# An antibody Fv against archaeal TATA-box-binding protein

Target, TATA-box-binding protein from Archaea: MRKGGIKIKKDATVTVQNIVASINLGGRVQLEETARSLPRSMYEPEQFPGLIHRMLDPKTVILIFTSGKLVCTGAKTEKDVFRSVNNLHSTLEEKNLMIYD

Starting Fv, with heavy (HC) and light (LC) chains each numbered sequentially: VH: QVQLQHSGGGLEQPGGSLRISCAASGFTIRSYIMSWVRQAPGKGLQWVSTIYTIVGVTHYADSVRGRFTVSRDTSKNMVYLQMNSLRVEDTALYYCVKALVAPDFWGQGTLVTVSS VL: DIQMTQSPATLSVSPGETVTLSCRASQSVDNDLAWYRHKAGQAPMILVSGASSRESGAPARFSGSGYGTEFTLTITSLQSEDFAVYYCLQDYHFPPTFGQGTKVEVK

Predicted complex (target, then binder):
Amino acid sequence: MRKGGIKIKKDATVTVQNIVASINLGGRVQLEETARSLPRSMYEPEQFPGLIHRMLDPKTVILIFTSGKLVCTGAKTEKDVFRSVNNLHSTLEEKNLMIYD
Amino acid sequence: QVQLQHSGGGLEQPGGSLRISCAASGFTIRSYIMSWVRQAPGKGLQWVSTIYTIVGVTHYADSVRGRFTVSRDTSKNMVYLQMNSLRVEDTALYYCVKALVAPDFWGQGTLVTVSS
Amino acid sequence: DIQMTQSPATLSVSPGETVTLSCRASQSVDNDLAWYRHKAGQAPMILVSGASSRESGAPARFSGSGYGTEFTLTITSLQSEDFAVYYCLQDYHFPPTFGQGTKVEVK
């Protein structure tokens, strides 16, 4: 099981509004193919080297890099970070978009 | 309390420029997707532009690409739309919109009128 | 671009009635469909996202359903604030596109 770091951003009042977490999937991701086959995905390497994916449930935004690094943002709980990452990883494997060496 | 406060609308002539602004409070724009959506008089809603604020990636409707620039200042919690080479068809009420996946909060809008 | 077609264009009804609004996509958008109520002089308000998930702050009388190309919004027991224009939105494929709207007006 892969685990990334979790960073919580807070304002002066203690309210958890958004969690930003970094996760490593342990394999590479075919970004162009992912952008063609995954909905709510944008890949414009001229602007940013990662693919931006919007997940409806949990409501999160996930940055996906060729290296297999993910940045998950928008979650309000750690549970939703793990749900988002697991759902994405399963989808990538289902569609044969992961590369394991 | 989430709020989106608009400023900078007004009247401009074709070929002119205008910058409209959106000040966010009650949330930090960095963690969200911010968009501009417009409504021309008597018409429906039309998506204009989006910025993925955490990384600065931008997208534009074909009708405005090359003329409009969306930007943000995360330290001020602000989103901007710079509108250049304005056309009469750009006349609309411009909404600033917060989204994580779907637009879930809309400002009251600012009117931009382009006429000779 | 995915075209979103709403029907009917206009609906004349009395308060307390139950109505169903339709939204049809020109190609599949799975469940990536949101509904908005837009009252004159006010900002649009999200009612439903993900085709069927009622949003926080949306009254319980609103329900959405559908998948693929066919979607509906049902409003039970219409209230005075429900006389407005309703829009559907897809953001499954770039660019995001709205339907042209359904106006719900008092009979």

Every structure and outcome here is a computed prediction; none comes from measurement.

## The heavy-chain loops

Mutant 1, HC p.Thr28Asn + HC p.Pro103Glu, ranks lower than the starting design, our initial baseline. Neither original residue, in CDR-H1 and CDR-H3 respectively, steadily touches the target. The mutant cannot be placed with confidence, so contacts offer no explanation.

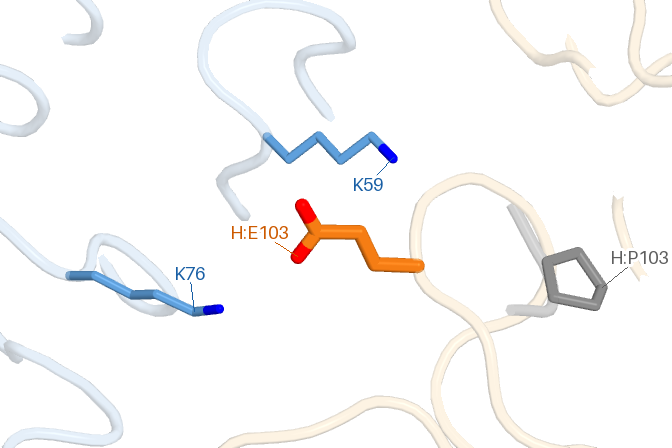
HC p.Pro103Glu near target Lys59 and Lys76, with the mutant overlaid on the earlier pose (old side chain gray, new orange, target residues blue). Each close-up shows one of several predicted models, with close polar atoms joined by dashes; the discussion ignores those that don't recur across predictions.

Mutant 2, HC p.His59Lys, ranks about level with the baseline. Both side chains at this CDR-H2 position rest against target Met42 and Glu44, but lysine turns the hydrogen bond to Glu44 into a salt bridge. HC Tyr52 and Val57 also reach Met42. Exchanging one polar partnership for another apparently adds little, and histidine stays.

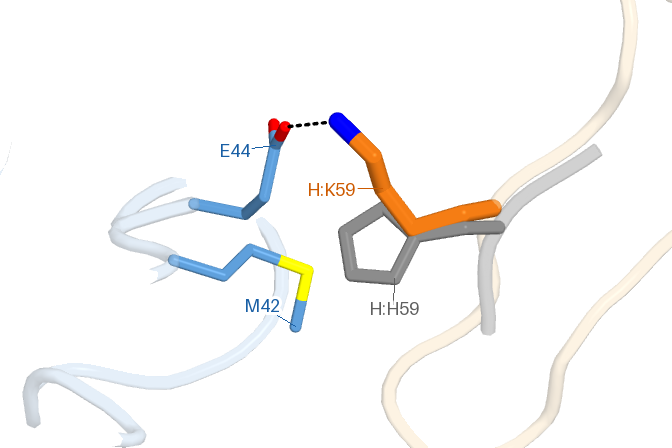
HC p.His59Lys with target Met42 and Glu44.

With HC p.Ile33Val, mutant 3 leaves the ranking essentially unchanged. Isoleucine in CDR-H1 lies against target Arg54, whereas valine, one carbon smaller, only grazes Arg54 and Val61. That packing seems to tolerate some loosening. The baseline keeps isoleucine.

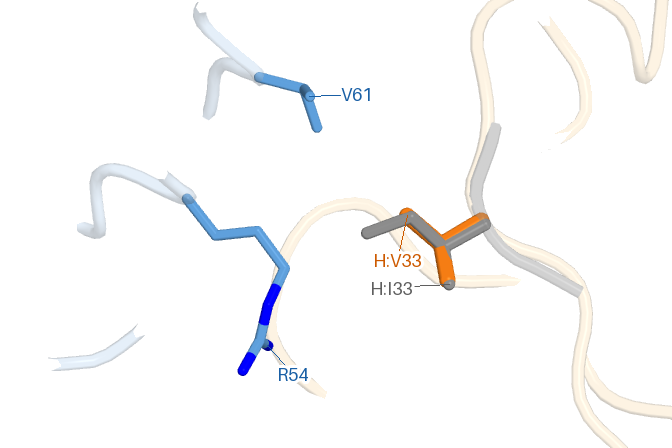
HC p.Ile33Val with target Arg54 and Val61.

## The margins of the binding site

Mutant 4, HC p.Val55Gln + LC p.Ser49Ala + LC p.Tyr92Arg, ranks far lower. In the baseline, HC Val55 of CDR-H2 meets target Phe48, LC Tyr92 of CDR-L3 covers target Pro39, and framework LC Ser49 brushes target Lys59. No reliable pose emerges for the mutant. Putting polar groups at two hydrophobic contacts is a plausible cause, although the three effects cannot be separated.

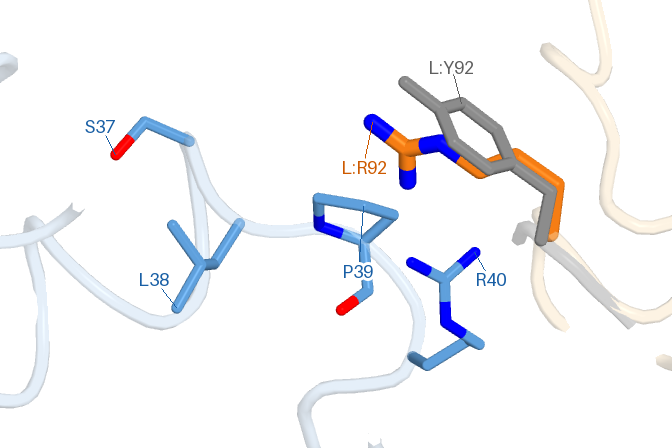
LC p.Tyr92Arg near target Ser37, Leu38, Pro39 and Arg40, with the mutant overlaid on the earlier pose.

Mutant 5, HC p.Arg30Ser + HC p.Ile54Val, ranks much like the baseline and is set aside. Position 30 in CDR-H1 has no lasting contact with either side chain, and valine in CDR-H2 gives up only a faint touch on target Thr73. There is probably little to lose at either site.

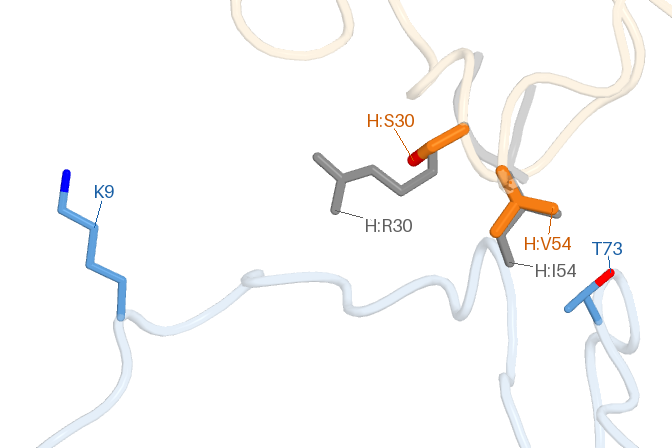
HC p.Arg30Ser + HC p.Ile54Val with target Lys9 and Thr73.

The ranking also holds steady for mutant 6, HC p.Tyr32Asn + LC p.Gly50Ser. Asparagine in CDR-H1 loses tyrosine's glancing contact with target Gln17, while serine in CDR-L2 skims target Leu56 just as glycine does. The baseline is unchanged.

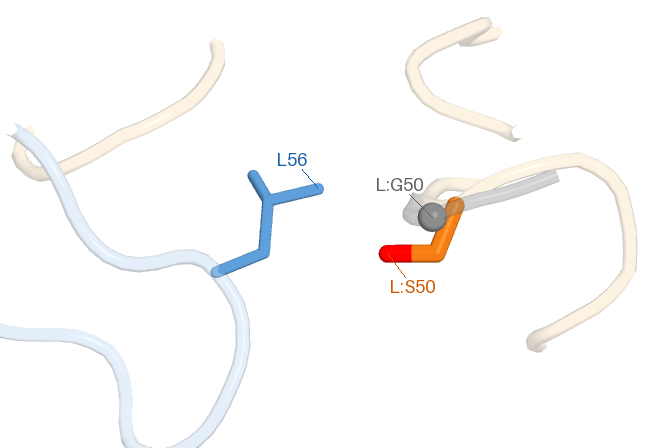
LC p.Gly50Ser with target Leu56.

## Around target Arg54

Mutant 7, LC p.Gly50Ser + LC p.Asp91Gly, ranks higher and becomes the baseline. Serine again only skims target Leu56. In CDR-L3, Asp91 packs against target Arg54, forms a salt bridge with it and makes a backbone hydrogen bond; glycine retains only the backbone bond.

The lost contacts do not explain the gain. One possibility is that stripping water from the carboxylate costs more than the salt bridge returns. Mutant 6 hints that serine contributes little, but neither substitution is tested alone.

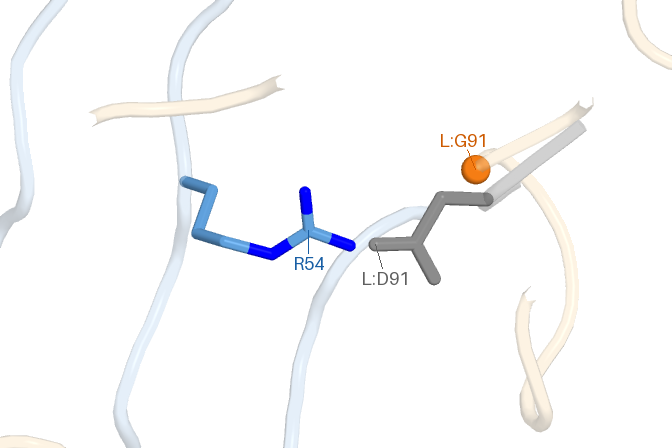
LC p.Asp91Gly with target Arg54.

Mutant 8, HC p.His59Tyr + LC p.Asp32Ala, ranks lower. Tyrosine preserves the packing on target Met42 and Glu44. In CDR-L1, however, aspartate's salt bridge to target Arg40 disappears, and alanine scarcely reaches Arg40 or Leu56. HC Tyr52 also leaves target Arg54. The contacts point toward the alanine, without excluding the tyrosine.

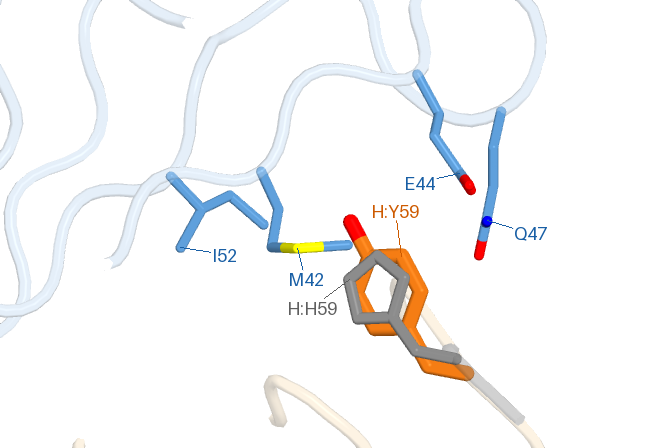
HC p.His59Tyr with target Met42, Glu44, Gln47 and Ile52.

A much lower rank follows for mutant 9, HC p.Ser31Asn + HC p.Tyr52Phe + HC p.Val57Ile. Asparagine in CDR-H1 still touches target Asn18 but loses both of serine's hydrogen bonds to it. In CDR-H2, phenylalanine keeps target Ile52 and trades Arg54 for Met42, while isoleucine meets target Gln47, Phe48 and Ile52 as valine does. Lost hydrogen bonds, the missing tyrosine hydroxyl or crowding could each contribute.

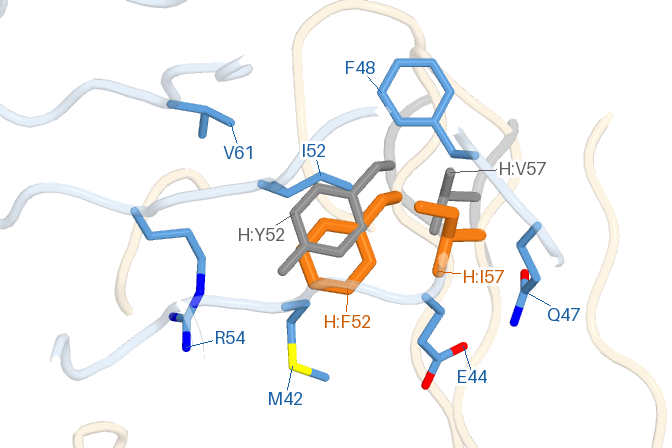
HC p.Tyr52Phe + HC p.Val57Ile with target Met42, Glu44, Gln47, Phe48, Ile52, Arg54 and Val61.

Mutant 10 carries HC p.Pro103Glu alone and ranks lower. Proline has no steady target contact, whereas glutamate lies against target Lys59 and forms a salt bridge with Lys76. HC Ala102 also gains Lys59, and LC Asp32 pairs with target Arg54. Yet HC Ile33 and Tyr52 lose Arg54, and HC Leu100 loses Lys59. Proline restricts the backbone, so it may hold CDR-H3 in a shape worth more than the new charge pairs. This would also fit mutant 1.

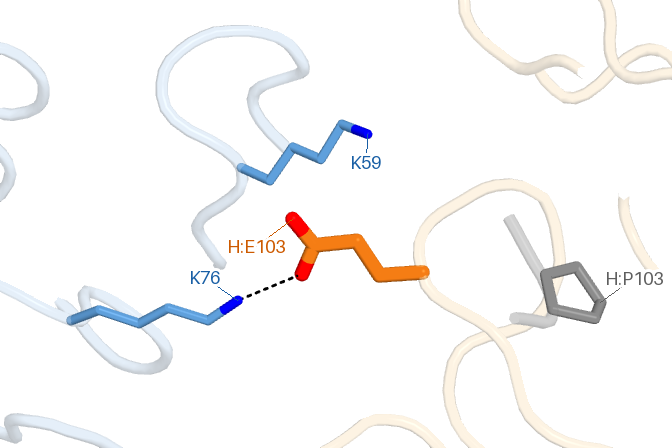
HC p.Pro103Glu with target Lys59 and Lys76, with the old binder overlaid on the new pose.

## CDR-L3 and the neighboring loops

Mutant 11, HC p.Thr28Asn + HC p.Arg30Ile + LC p.Phe94Arg, ranks higher, and all three substitutions enter the baseline. Neither new CDR-H1 residue steadily contacts the target, and threonine's light touch on target Gln17 is lost. In CDR-L3, arginine keeps phenylalanine's packing on target Met42 and adds a salt bridge to Glu44. HC Tyr52 and Val57 gain Met42, and HC Ile54 settles against target Thr73.

Arginine suits such a site because its long stem can lie along methionine while its tip pairs with a carboxylate. It is the likeliest contributor, though it is never isolated.

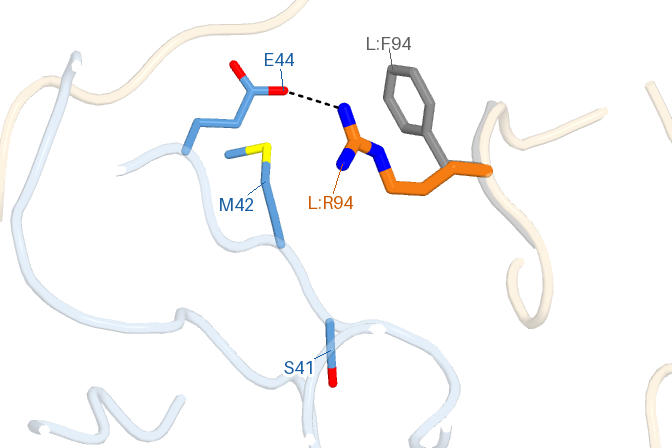
LC p.Phe94Arg with target Ser41, Met42 and Glu44.

Mutant 12, HC p.Thr58Ser + HC p.Val101Trp + LC p.Ser49Trp, ranks far below the baseline. Serine in CDR-H2 keeps the backbone hydrogen bond to target Gln47. Tryptophan in CDR-H3 keeps valine's backbone bond to target Arg54 and its packing on Leu56 and Lys59. At LC 49, packing replaces a hydrogen bond to Lys59, and LC Glu55 loses its salt bridge to that lysine. Two bulky rings may shut Lys59 off from its polar partners.

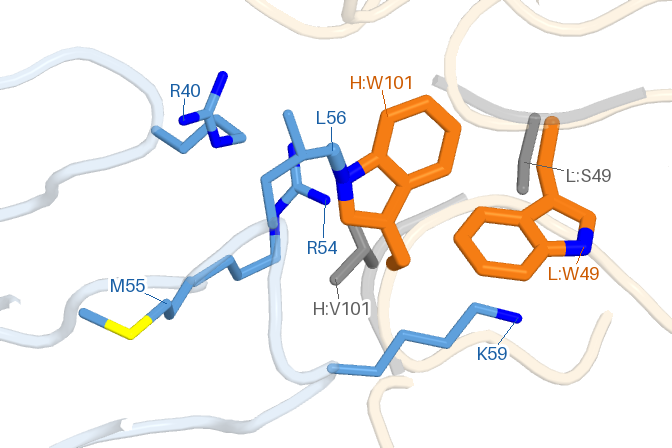
HC p.Val101Trp + LC p.Ser49Trp with target Arg40, Arg54, Met55, Leu56 and Lys59.

For mutant 13, LC p.Gly91Ile + LC p.Tyr92Phe, the rank barely moves. Isoleucine keeps the backbone bond to target Arg54 and adds packing there. Phenylalanine still covers target Pro39, but meets Arg40 by packing instead of a hydrogen bond between backbones. Several heavy-chain contacts also shift. Gains and losses may cancel, and the baseline stands.

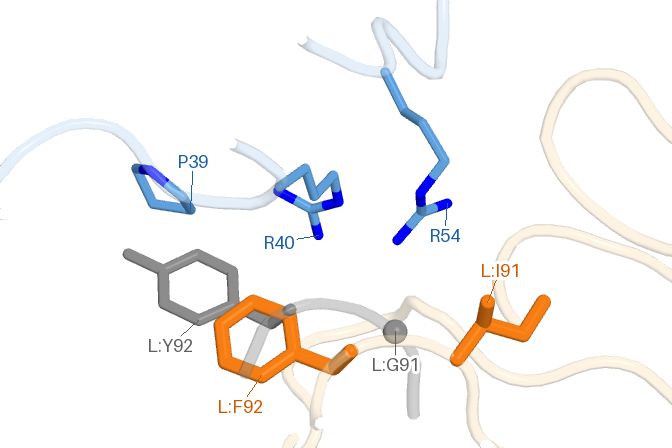
LC p.Gly91Ile + LC p.Tyr92Phe with target Pro39, Arg40 and Arg54.

Mutant 14, HC p.Val57Ile + LC p.Asp32Glu, ranks lower. Isoleucine touches the same target residues as valine: Met42, Gln47, Phe48 and Ile52. Glutamate keeps the salt bridge to target Arg40 and adds one to Arg54, but leaves Leu56. Among other shifts, LC Asp30 pairs with Arg40 and HC Val101 loses its backbone bond to Arg54. Either larger side chain might disturb the fit, and the extra salt bridges evidently do not compensate.

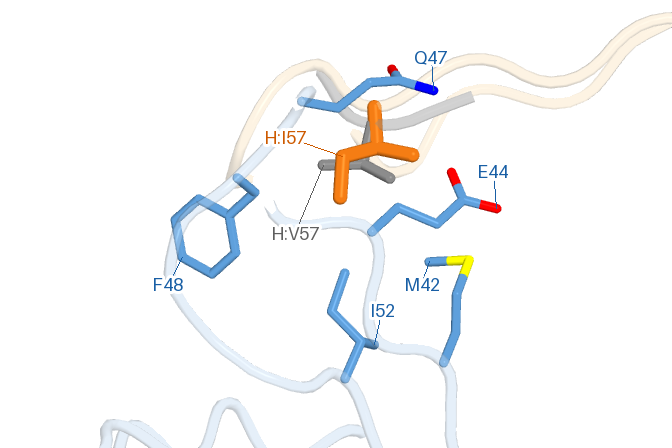
HC p.Val57Ile with target Met42, Glu44, Gln47, Phe48 and Ile52.

## The target's strands and flanking loops

Mutant 15, LC p.Gly91Leu, ranks higher and is carried forward as the baseline. Like glycine, leucine makes only a backbone hydrogen bond to target Arg54, so direct contact does not explain the result. Around it, LC Asp32 switches its salt bridge from target Arg40 to Arg54. HC Ile54 moves from target Thr73 to Leu63, HC His59 bonds to target Glu44, and HC Tyr52 leaves Arg54.

Leucine may steady CDR-L3 without restoring the original charge. Hydrophobic bulk alone is an incomplete explanation, since isoleucine, accompanied by LC Phe92, brings no net gain in mutant 13.

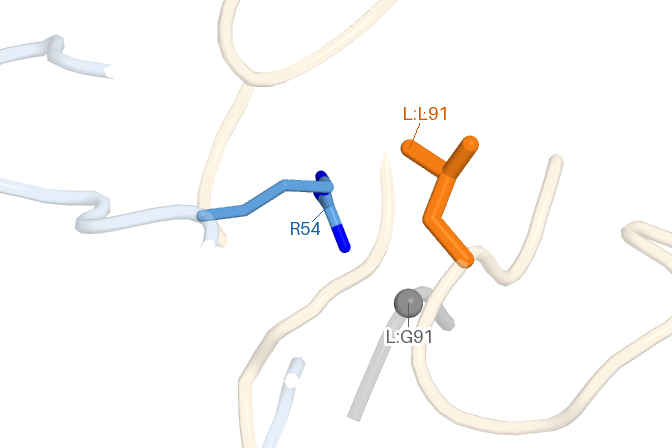
LC p.Gly91Leu with target Arg54.

Mutant 16, HC p.Val55Ile + HC p.Pro103Glu, ranks much lower. Isoleucine extends valine's contact with target Phe48 to Ile52 and Leu63, and glutamate again pairs with target Lys76. Despite further new contacts at target Arg40 and Lys59, HC Tyr32 loses a hydrogen bond to target Asn18, HC Ile33 loses Arg54, and HC Ile54 loses Leu63. Mutant 10 implicates the removal of proline, while isoleucine's share is unknown.

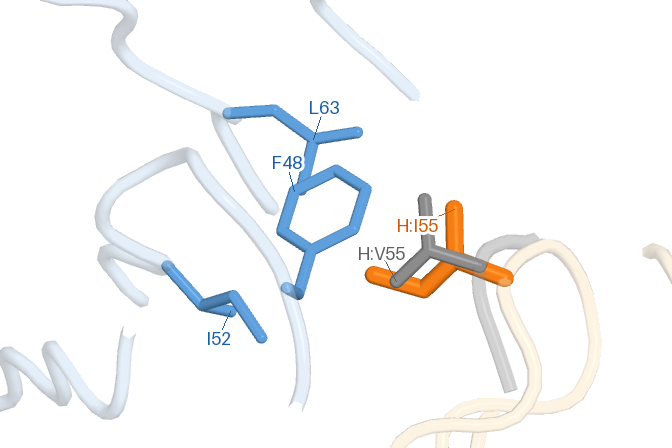
HC p.Val55Ile with target Phe48, Ile52 and Leu63.

Mutant 17, HC p.Val101Thr, ranks on a par with the baseline, which keeps valine. Threonine has nearly the same shape and preserves the backbone bond to target Arg54 and the packing on Leu56 and Lys59. LC Ser49 gains a hydrogen bond to Lys59. Shape probably matters more here than strict hydrophobicity.

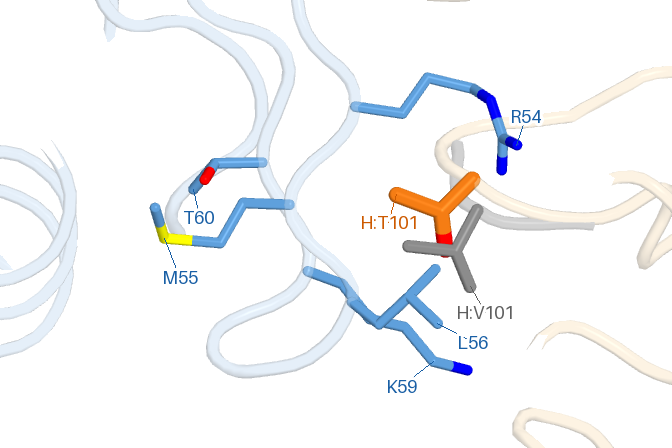
HC p.Val101Thr with target Arg54, Met55, Leu56, Lys59 and Thr60.

## The complete interface

Mutant 15 is the best design overall, ranking far higher than the start with a confidently predicted interface. It carries HC p.Thr28Asn + HC p.Arg30Ile + LC p.Gly50Ser + LC p.Asp91Leu + LC p.Phe94Arg.

Final sequences: VH: QVQLQHSGGGLEQPGGSLRISCAASGFNIISYIMSWVRQAPGKGLQWVSTIYTIVGVTHYADSVRGRFTVSRDTSKNMVYLQMNSLRVEDTALYYCVKALVAPDFWGQGTLVTVSS VL: DIQMTQSPATLSVSPGETVTLSCRASQSVDNDLAWYRHKAGQAPMILVSSASSRESGAPARFSGSGYGTEFTLTITSLQSEDFAVYYCLQLYHRPPTFGQGTKVEVK

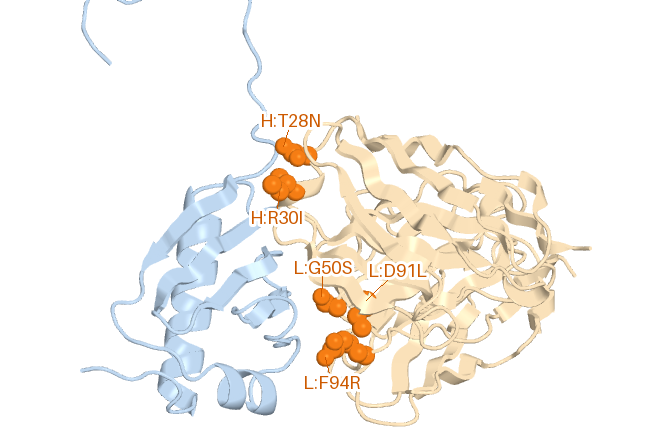
The final complex, with the target pale blue, the binder pale orange and side chains that differ from the start as orange spheres.

At the target's strand residue Arg54, the predictions favor backbone hydrogen bonds from HC 101 and LC 91, with LC Asp32 supplying the charge partner. Leucine is preferred at LC 91, and valine or threonine suits HC 101.

Target Met42, Phe48, Ile52 and Leu63 form a hydrophobic surface for HC Tyr52, Ile54, Val55 and Val57. At its edge, the predictions favor arginine at LC 94 and histidine or lysine at HC 59, facing target Glu44. The favored design also keeps a small hydrogen-bonding serine at HC 31 for target Asn18, an aromatic ring at LC 92 for Pro39, and HC Leu100 and LC Glu55 beside Lys59.

The clearest substitution to avoid is glutamate in place of HC Pro103. Bulky rings around target Lys59, enlarged side chains at HC 55 or 57, and replacements of LC Asp32 also accompany lower ranks, though only in combinations. Throughout, the predictions favor an added salt bridge only when the surrounding packing and backbone bonds largely survive.